Mutational analysis of an antibody Fv designed against HigA

A leucine, contacted by both CDR-H2 and CDR-H3 of the starting antibody, marks the binding site on the Bacteroidota antitoxin and transcriptional regulator HigA. The helices around it mix hydrophobic and acidic side chains.

Target sequence: MIQTEKEYKAILHRIEKLLQNPDNIENTEAPDYIELNLSSDLVADYERAEEHYSTILYLCNKLKACTNKLT

Starting Fv: VH: EVQLVESGGGLVQPGGSLRLSCAASGFDIRYADMHWVRQAPGKGLEWVSAITLYVGTTYYADSVKGRFTISRDNSKNTLYLQMNSLRAEDTAVYYCARGLELIRGRATYNFVWGQGTLVTVSS VL: DIQMTQSPSSLSASVGDRVTITCQASQDISKWLNWYQQKPGKAPKLLIYDATKLETGVPSRFSGSGSGTDFTFTISSLQPEDIATYYCQQHRTLLLTFGQGTKVEIK

Predicted structure:
């Protein structure tokens, strides 16, 4: 699981390097294909988590505003 | 399902600027190579620019380097081409196209094209 | 840059004829070649991708073959609706390049 922005950026550049040879997307048994699949999954999970985190922060800020008025 | 719709073309004087937009639907442009390709009246197809999937590294044809800027707004699912210092030879229909799409190990590499938008650079 | 040389630049044939168009790459592009049909005022329409694969909804009279540097596009039996300009295009690299086009007409 990607945990930092530094890891995220490193994996993005790895995907770009692997895709410099488009033959890598055809051979499902090759290590480079397997790495590409795993890397693309990790990136998708990280980006989805970042979107959820942004939504949570927005809602938390609204809740803090509402809570302050009640208190 | 998959659609690309270009807009922003028009008539502009030499030295002027124009921004083209390409609205994508049916896929997420964040995970696809995106291209601009143009066709001058009565001429063949000429690649203009690309932005890579994920990283978003940008590439330009020599004929437009320093004058055109490709970009994308992933939250709006929209590709852009900022065209500055326009010349008569930039007159063309501009197409956006999706190349390689890769998401969760699933690759799609049949190209998809928009309808095009006409840019005319004339005095 | 990978140069794409397409031949012939134009041809005329009768309805029902077999039509063959060739495309030669300046370097090895594996199978990463597309064939497009374009009619006046319209966007290019993808017919064949990755040298040999027929796009969904495209009639089976269209076919492609080849790999490496030499590629062939064939219409097995020319129909009146096939009047168009045809292009090859490599996508081995992000710097896409196109053949100059082949205009197909009916005699």
């Amino acid at each position: 699981m990607i945990q930092t922005e530094k890891e995220y950026k490193a994996i993005l550049h790895r995907i770009e390097k692997l895709l410099q040879n488009p033959d890598n997307i055809e051979n499902t048994e090759a290590p480079d294909y397997i790495e590409l699949n795993l890397s693309s999954d990790l990136v998708a999970d990280y980006e989805r988590a970042e979107e959820h985190y942004s939504t949570i922060l927005y809602l938390c800020n609204k809740l803090k505003a509402c809570t302050n008025k009640l208190t | 399902e998959v659609q690309l719709v270009e807009s922003g073309g028009g008539l502009v004087q030499p030295g002027g600027s124009l921004r083209l937009s390409c609205a994508a639907s049916g896929f997420d442009i964040r995970y696809a190579d995106m291209h601009w390709v143009r066709q001058a009246p009565g001429k063949g197809l000429e690649w203009v620019s690309a932005i890579t999937l994920y990283v978003g590294t940008t590439y330009y044809a020599d004929s437009v380097k320093g004058r055109f800027t490709i970009s994308r707004d992933n939250s709006k699912n929209t590709l852009y081409l900022q065209m500055n210092s326009l010349r008569a030879e930039d007159t063309a229909v501009y197409y956006c196209a999706r190349g390689l799409e890769l998401i969760r190990g699933r690759a799609t590499y049949n190209f998809v094209w928009g309808q095009g938008t006409l840019v005319t650079v004339s005095s | 840059d990978i140069q794409m040389t397409q031949s012939p630049s134009s041809l005329s044939a009768s309805v029902g004829d077999r039509v063959t168009i060739t495309c030669q790459a300046s370097q090895d592009i594996s199978k990463w070649l597309n064939w497009y049909q374009q009619k006046p005022g319209k966007a290019p329409k993808l017919l064949i991708y990755d040298a040999t694969k027929l796009e969904t909804g495209v009639p089976s009279r269209f076919s492609g073959s080849g790999s490496g540097t030499d590629f062939t596009f064939t219409i097995s039996s020319l129909q009146p609706e096939d009047i168009a300009t045809y292009y090859c295009q490599q996508h081995r690299t992000l710097l896409l390049t196109f053949g100059q086009g082949t205009k197909v007409e009916i005699k």

All structures and binding outcomes here come from prediction rather than experiment. Numbering is sequential along each chain. Antibody residues are prefixed VH or VL, and unprefixed residues, such as that leucine, Leu19, belong to HigA. Each variant is compared with the parent sequence, the best design up to that point.

(1) The VH p.Leu102Val variant, set against the parent sequence, is predicted to be a weaker binder. VH Leu102 in CDR-H3 rests against Leu19, whereas the valine variant cannot be placed reliably. A short, β-branched side chain may fit poorly here. The mutation is dropped.

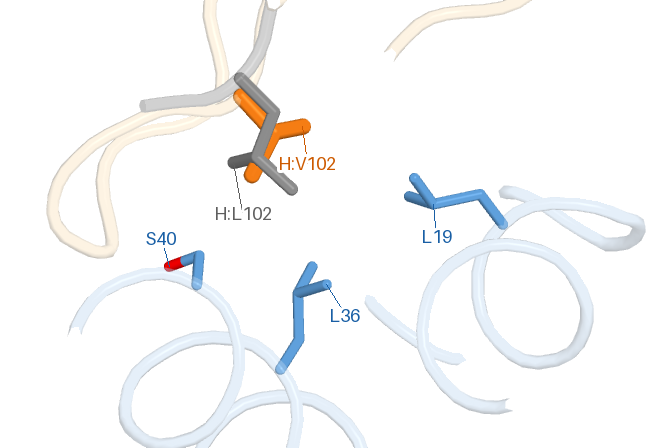
VH p.Leu102Val, with the old side chain in gray, the new in orange, and target Leu19, Leu36 and Ser40 in blue. Each close-up shows one of several predicted models, with close polar atoms joined by dashes; the text counts only contacts that most of the models share.

(2) Consider VH p.Val55Leu, which improves predicted binding. Both side chains at this CDR-H2 position meet Leu12, His13 and Glu16, but the longer leucine probably fills that helical surface better. Elsewhere, Ile25 gains contact with VH Leu100 and loses it with VL Trp32. The mutation is kept.

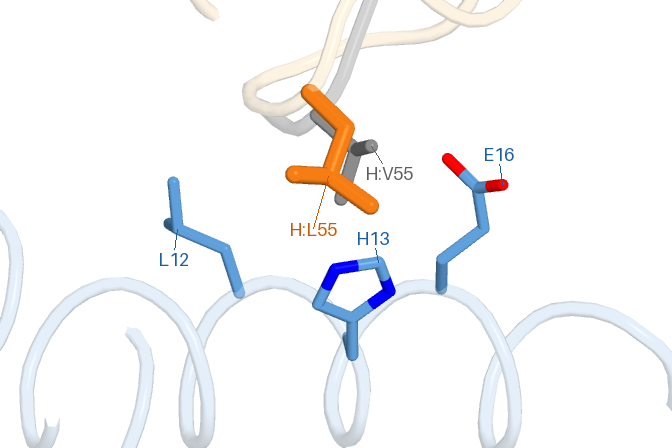
VH p.Val55Leu beside target Leu12, His13 and Glu16.

(3) According to the prediction, the variant combining VH p.Arg30Lys, p.Arg104His and p.Tyr109Arg binds worse than the parent sequence. VH Lys30 preserves the salt bridge to Glu47. VH His104 replaces salt bridges to Asp41 and Asp45 with a hydrogen bond to Asp41. VH Arg109 only grazes Ile25, to which the tyrosine offers packing and a backbone hydrogen bond. Either loss could matter, and none of the mutations is retained.

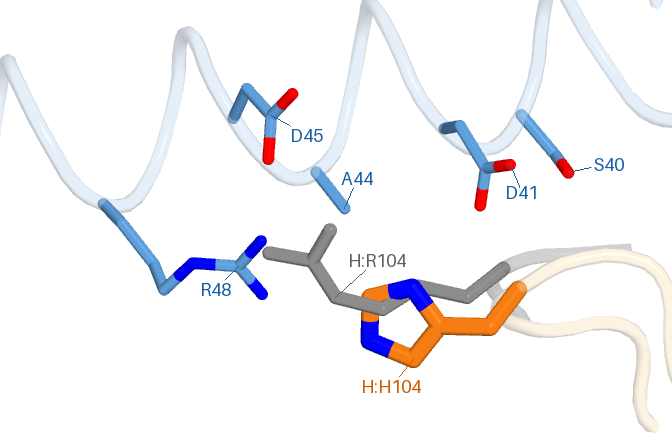
VH p.Arg104His with target Asp41, Ala44, Asp45 and Arg48.

(4) Modelling VH p.Thr52Ser suggests unchanged binding. Serine keeps the CDR-H2 hydrogen bond to Glu16 but gives up threonine's packing against it, so the hydroxyl appears to matter more than the methyl. The parent sequence stands.

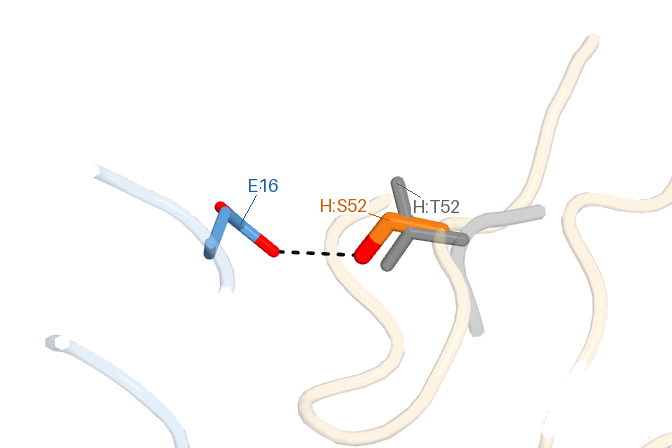
VH p.Thr52Ser next to target Glu16.

(5) The variant pairing VH p.Leu102Tyr with VL p.Arg92Asp is computed to be an equivalent binder to the parent sequence. The tyrosine keeps contact with Leu19 and Leu36, reaches Ile25 and Ser40, and hydrogen-bonds to the Asn37 backbone. In CDR-L3, aspartate forfeits arginine's hydrogen bond to the Gln20 backbone and its packing against Pro22. Gain and loss may cancel. Neither mutation is kept.

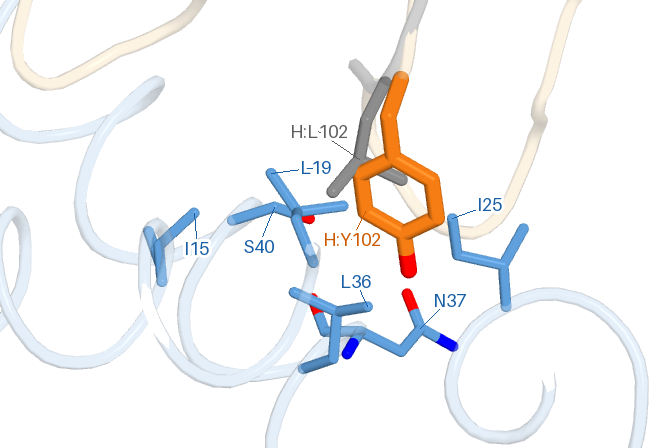
VH p.Leu102Tyr among target Leu19, Ile25, Leu36, Asn37 and Ser40.

(6) Consider VH p.Gly105Asn with p.Tyr109Phe, which together improve modelled binding. The asparagine lies against Asn37, and the glycine's backbone hydrogen bond to Ser40 passes to VH Arg104. The phenylalanine cannot hydrogen-bond to the Ile25 backbone but covers both Pro22 and Ile25, plausibly a good match for this nonpolar patch. Both mutations are carried forward, their separate contributions unknown.

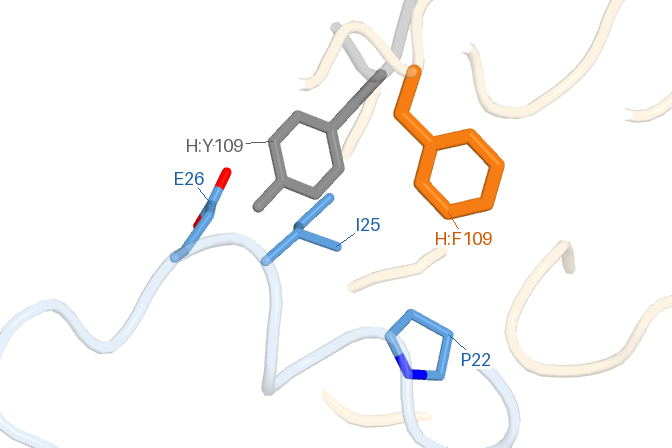
VH p.Tyr109Phe with target Pro22, Ile25 and Glu26.

(7) According to the prediction, the reversion VH p.Leu55Val binds far worse than the parent sequence. Valine still touches Leu12, His13 and Glu16, so the contacts alone do not explain the size of the drop. As in variant 2, leucine's reach may give a closer fit. Leucine stays.

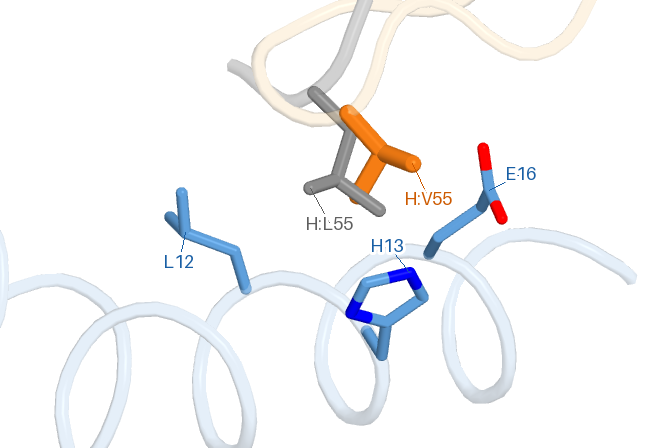
VH p.Leu55Val against target Leu12, His13 and Glu16.

(8) Modelling VH p.Leu100Ile suggests much poorer binding. VH Leu100 spans Leu19 and Ile25, while the isoleucine variant yields no dependable bound structure. The two residues are isomers, which points to shape, perhaps branching near the backbone, as the difficulty. The mutation is discarded.

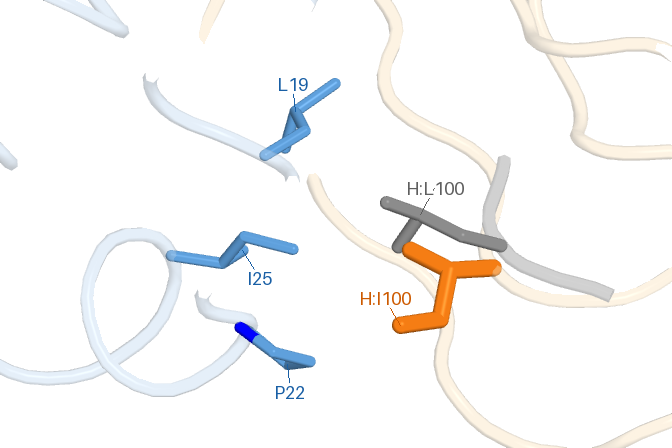
VH p.Leu100Ile near target Leu19, Pro22 and Ile25.

(9) The VL p.Arg92Trp variant, set against the parent sequence, is predicted to be a far weaker binder. Tryptophan lies against Pro22 and Asp23 but lacks the hydrogen bond to the Gln20 backbone, and VH Phe109 loses Pro22. The bulky ring may disturb neighbouring packing, and no gain like that of the tyrosine in variant 5 appears to offset the missing bond. Arginine is retained.

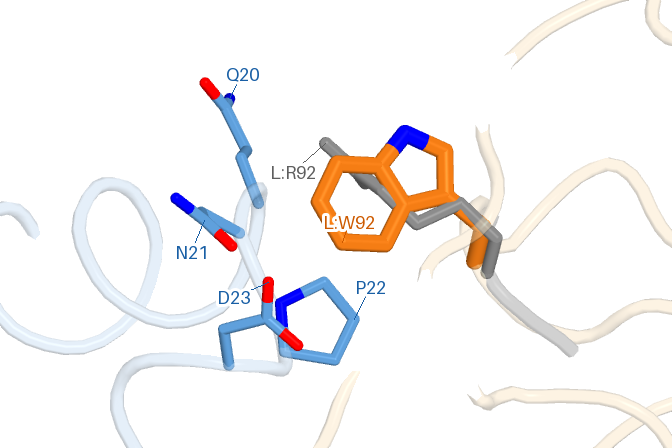
VL p.Arg92Trp beside target Gln20, Asn21, Pro22 and Asp23.

(10) Consider VH p.Asp28Thr, which improves computed binding. Neither residue at this CDR-H1 position makes lasting contact with HigA, and VL Trp32 loses its packing against Glu26, so the contacts offer no explanation. Removing a negative charge might ease long-range repulsion from the acidic site. The mutation joins the parent sequence.

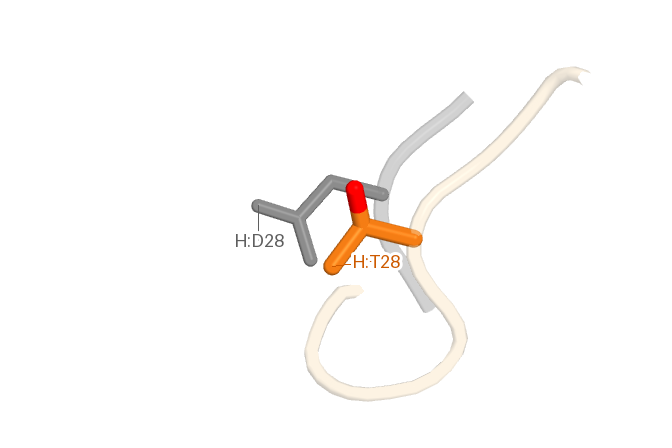
VH p.Asp28Thr, with no target residue near enough to be drawn.

(11) According to the prediction, VH p.Arg104His alone binds worse than the parent sequence. Arginine forms salt bridges with Asp41 and Asp45, packs against Asp41 and Ala44, and bonds to Ser40 through its backbone. Histidine merely brushes Ala44 and Arg48. Being shorter and mostly uncharged, it probably complements the aspartates poorly, and it is not adopted.

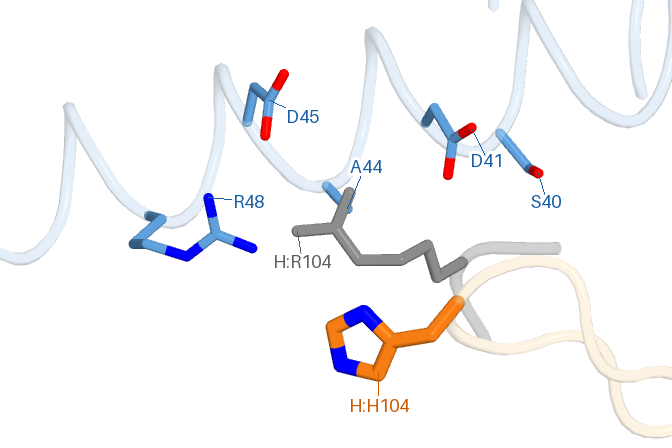
VH p.Arg104His alongside target Ser40, Asp41, Ala44, Asp45 and Arg48.

(12) Modelling VH p.Ala32Ser, p.Leu102Met and p.Ile103Val together suggests better binding. VH positions 32 and 103 make no stable target contact before or after, and the methionine only skims Ser40, against which the leucine packs in this parent. The benefit may be indirect, as VH Tyr54 gains Ile15, VH Asn105 gains Ser40 and VH Arg106 gains Asn37. Meanwhile VH Leu100 loses Ile25, and VH Arg104 loses its Ser40 hydrogen bond and Asp41 salt bridge. All three mutations are kept, though none can be credited alone.

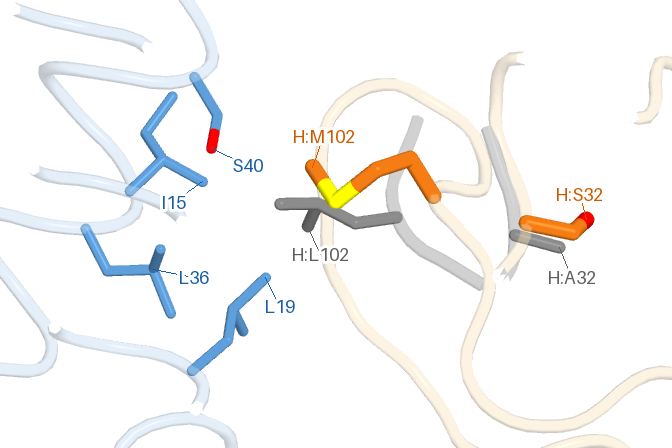
VH p.Leu102Met and p.Ala32Ser with target Ile15, Leu19, Leu36 and Ser40.

(13) The variant carrying VH p.Leu55Val, p.Asn105Gly and p.Arg106Lys is expected to be a much weaker binder than the parent sequence. Valine keeps leucine's partners, and glycine trades packing against Ser40 for a backbone hydrogen bond. Lysine, despite its charge, loses arginine's Asp41 salt bridge and Asn37 contact. Given variant 7, valine probably contributes, but the other two mutations are not isolated. The set is dropped.

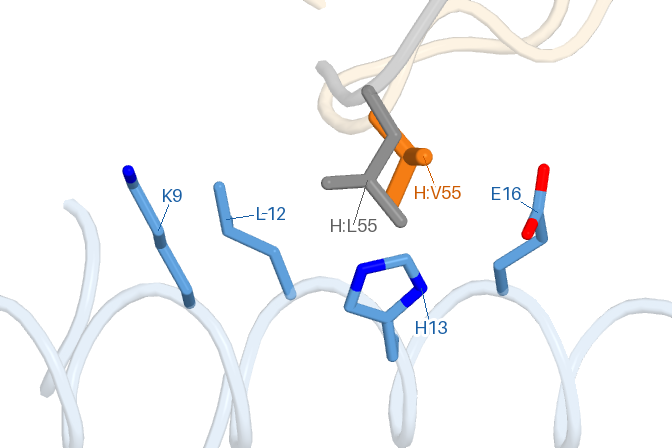
VH p.Leu55Val with target Lys9, Leu12, His13 and Glu16.

(14) Consider VL p.Lys31Met with p.Arg92Ser, which together greatly worsen predicted binding. Methionine removes the CDR-L1 salt bridge to Glu26. Serine hardly reaches Gln20 and Pro22, whereas arginine hydrogen-bonds to Asn21 and the Gln20 backbone and rests on Asn21 and Pro22. Both losses may contribute, and the parent sequence stands.

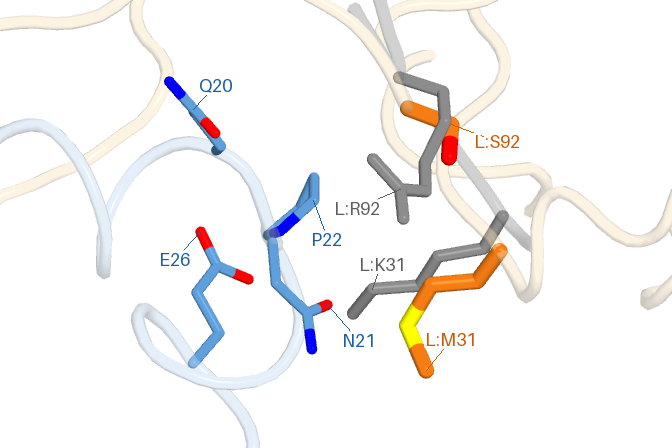
VL p.Arg92Ser and p.Lys31Met near target Gln20, Asn21, Pro22 and Glu26.

(15) According to the prediction, the VH p.Tyr59Gly variant binds about as well as the parent sequence. This CDR-H2 tyrosine has only glancing contact with Glu16 and glycine has none that persists, so the ring seems peripheral to binding. The mutation is not carried forward.

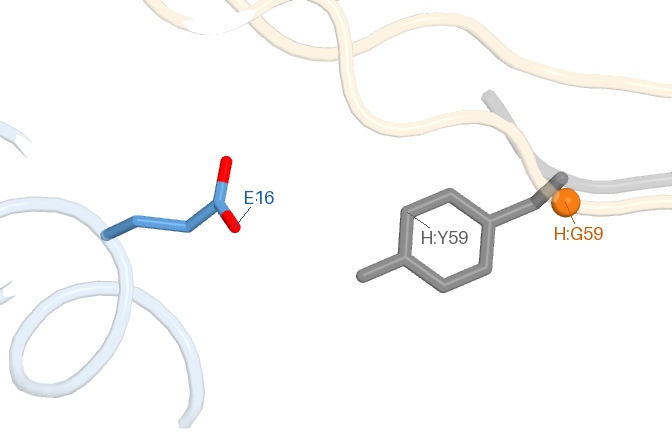
VH p.Tyr59Gly and target Glu16.

(16) Modelling VH p.Arg30Tyr suggests essentially unchanged binding. The tyrosine keeps the hydrogen bond to Tyr8 but loses the salt bridge to Glu47. New packing of VH Tyr31 against Glu47 may compensate. Arginine remains.

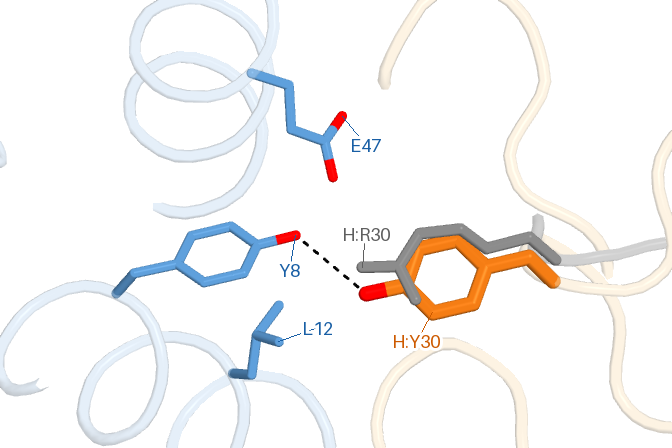
VH p.Arg30Tyr with target Tyr8, Leu12 and Glu47.

The best design overall is variant 12, which has a confidently modelled interface and is predicted to bind far better than the starting Fv. It carries VH p.Asp28Thr, p.Ala32Ser, p.Val55Leu, p.Leu102Met, p.Ile103Val, p.Gly105Asn and p.Tyr109Phe, with VL unchanged.

Final Fv: VH: EVQLVESGGGLVQPGGSLRLSCAASGFTIRYSDMHWVRQAPGKGLEWVSAITLYLGTTYYADSVKGRFTISRDNSKNTLYLQMNSLRAEDTAVYYCARGLEMVRNRATFNFVWGQGTLVTVSS VL: DIQMTQSPSSLSASVGDRVTITCQASQDISKWLNWYQQKPGKAPKLLIYDATKLETGVPSRFSGSGSGTDFTFTISSLQPEDIATYYCQQHRTLLLTFGQGTKVEIK

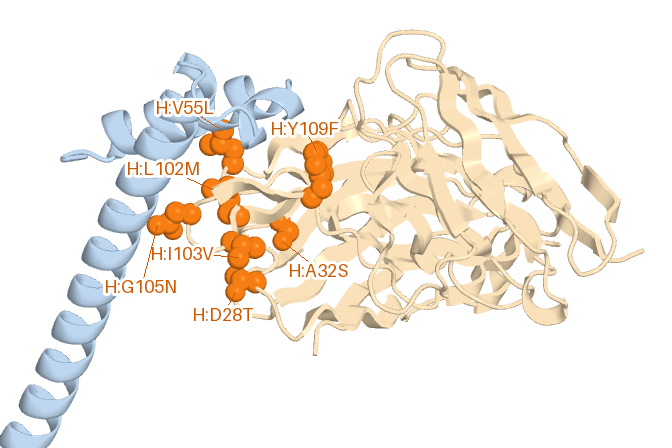
The final complex, with HigA in pale blue, the Fv in pale orange and the side chains that differ from the start as orange spheres.

The predictions favor a well-fitted hydrophobic centre. The clearest preferences are for leucine at VH 55, against Leu12, His13 and Glu16, and at VH 100, against Leu19. VH Leu53 and VH Tyr54 extend this surface, while the aromatic VH Phe109 and VL Trp32 cover Pro22 and Ile25. The β-branched alternatives tried, valine at VH 55 or 102 and isoleucine at VH 100, are best avoided.

Around that centre, the models favor basic and hydrogen-bonding side chains: VL Arg92 along Gln20 to Pro22, a small hydroxyl at VH 52 for Glu16 and, judging only from combined mutations, VL Lys31 at Glu26 and VH Arg106 at Asp41. Arginine is preferred to histidine at VH 104, although its salt bridges do not persist in the final model. Tryptophan at VL 92 and aspartate at VH 28 are disfavored, whereas VH 30 and VH 59 appear to leave room for change.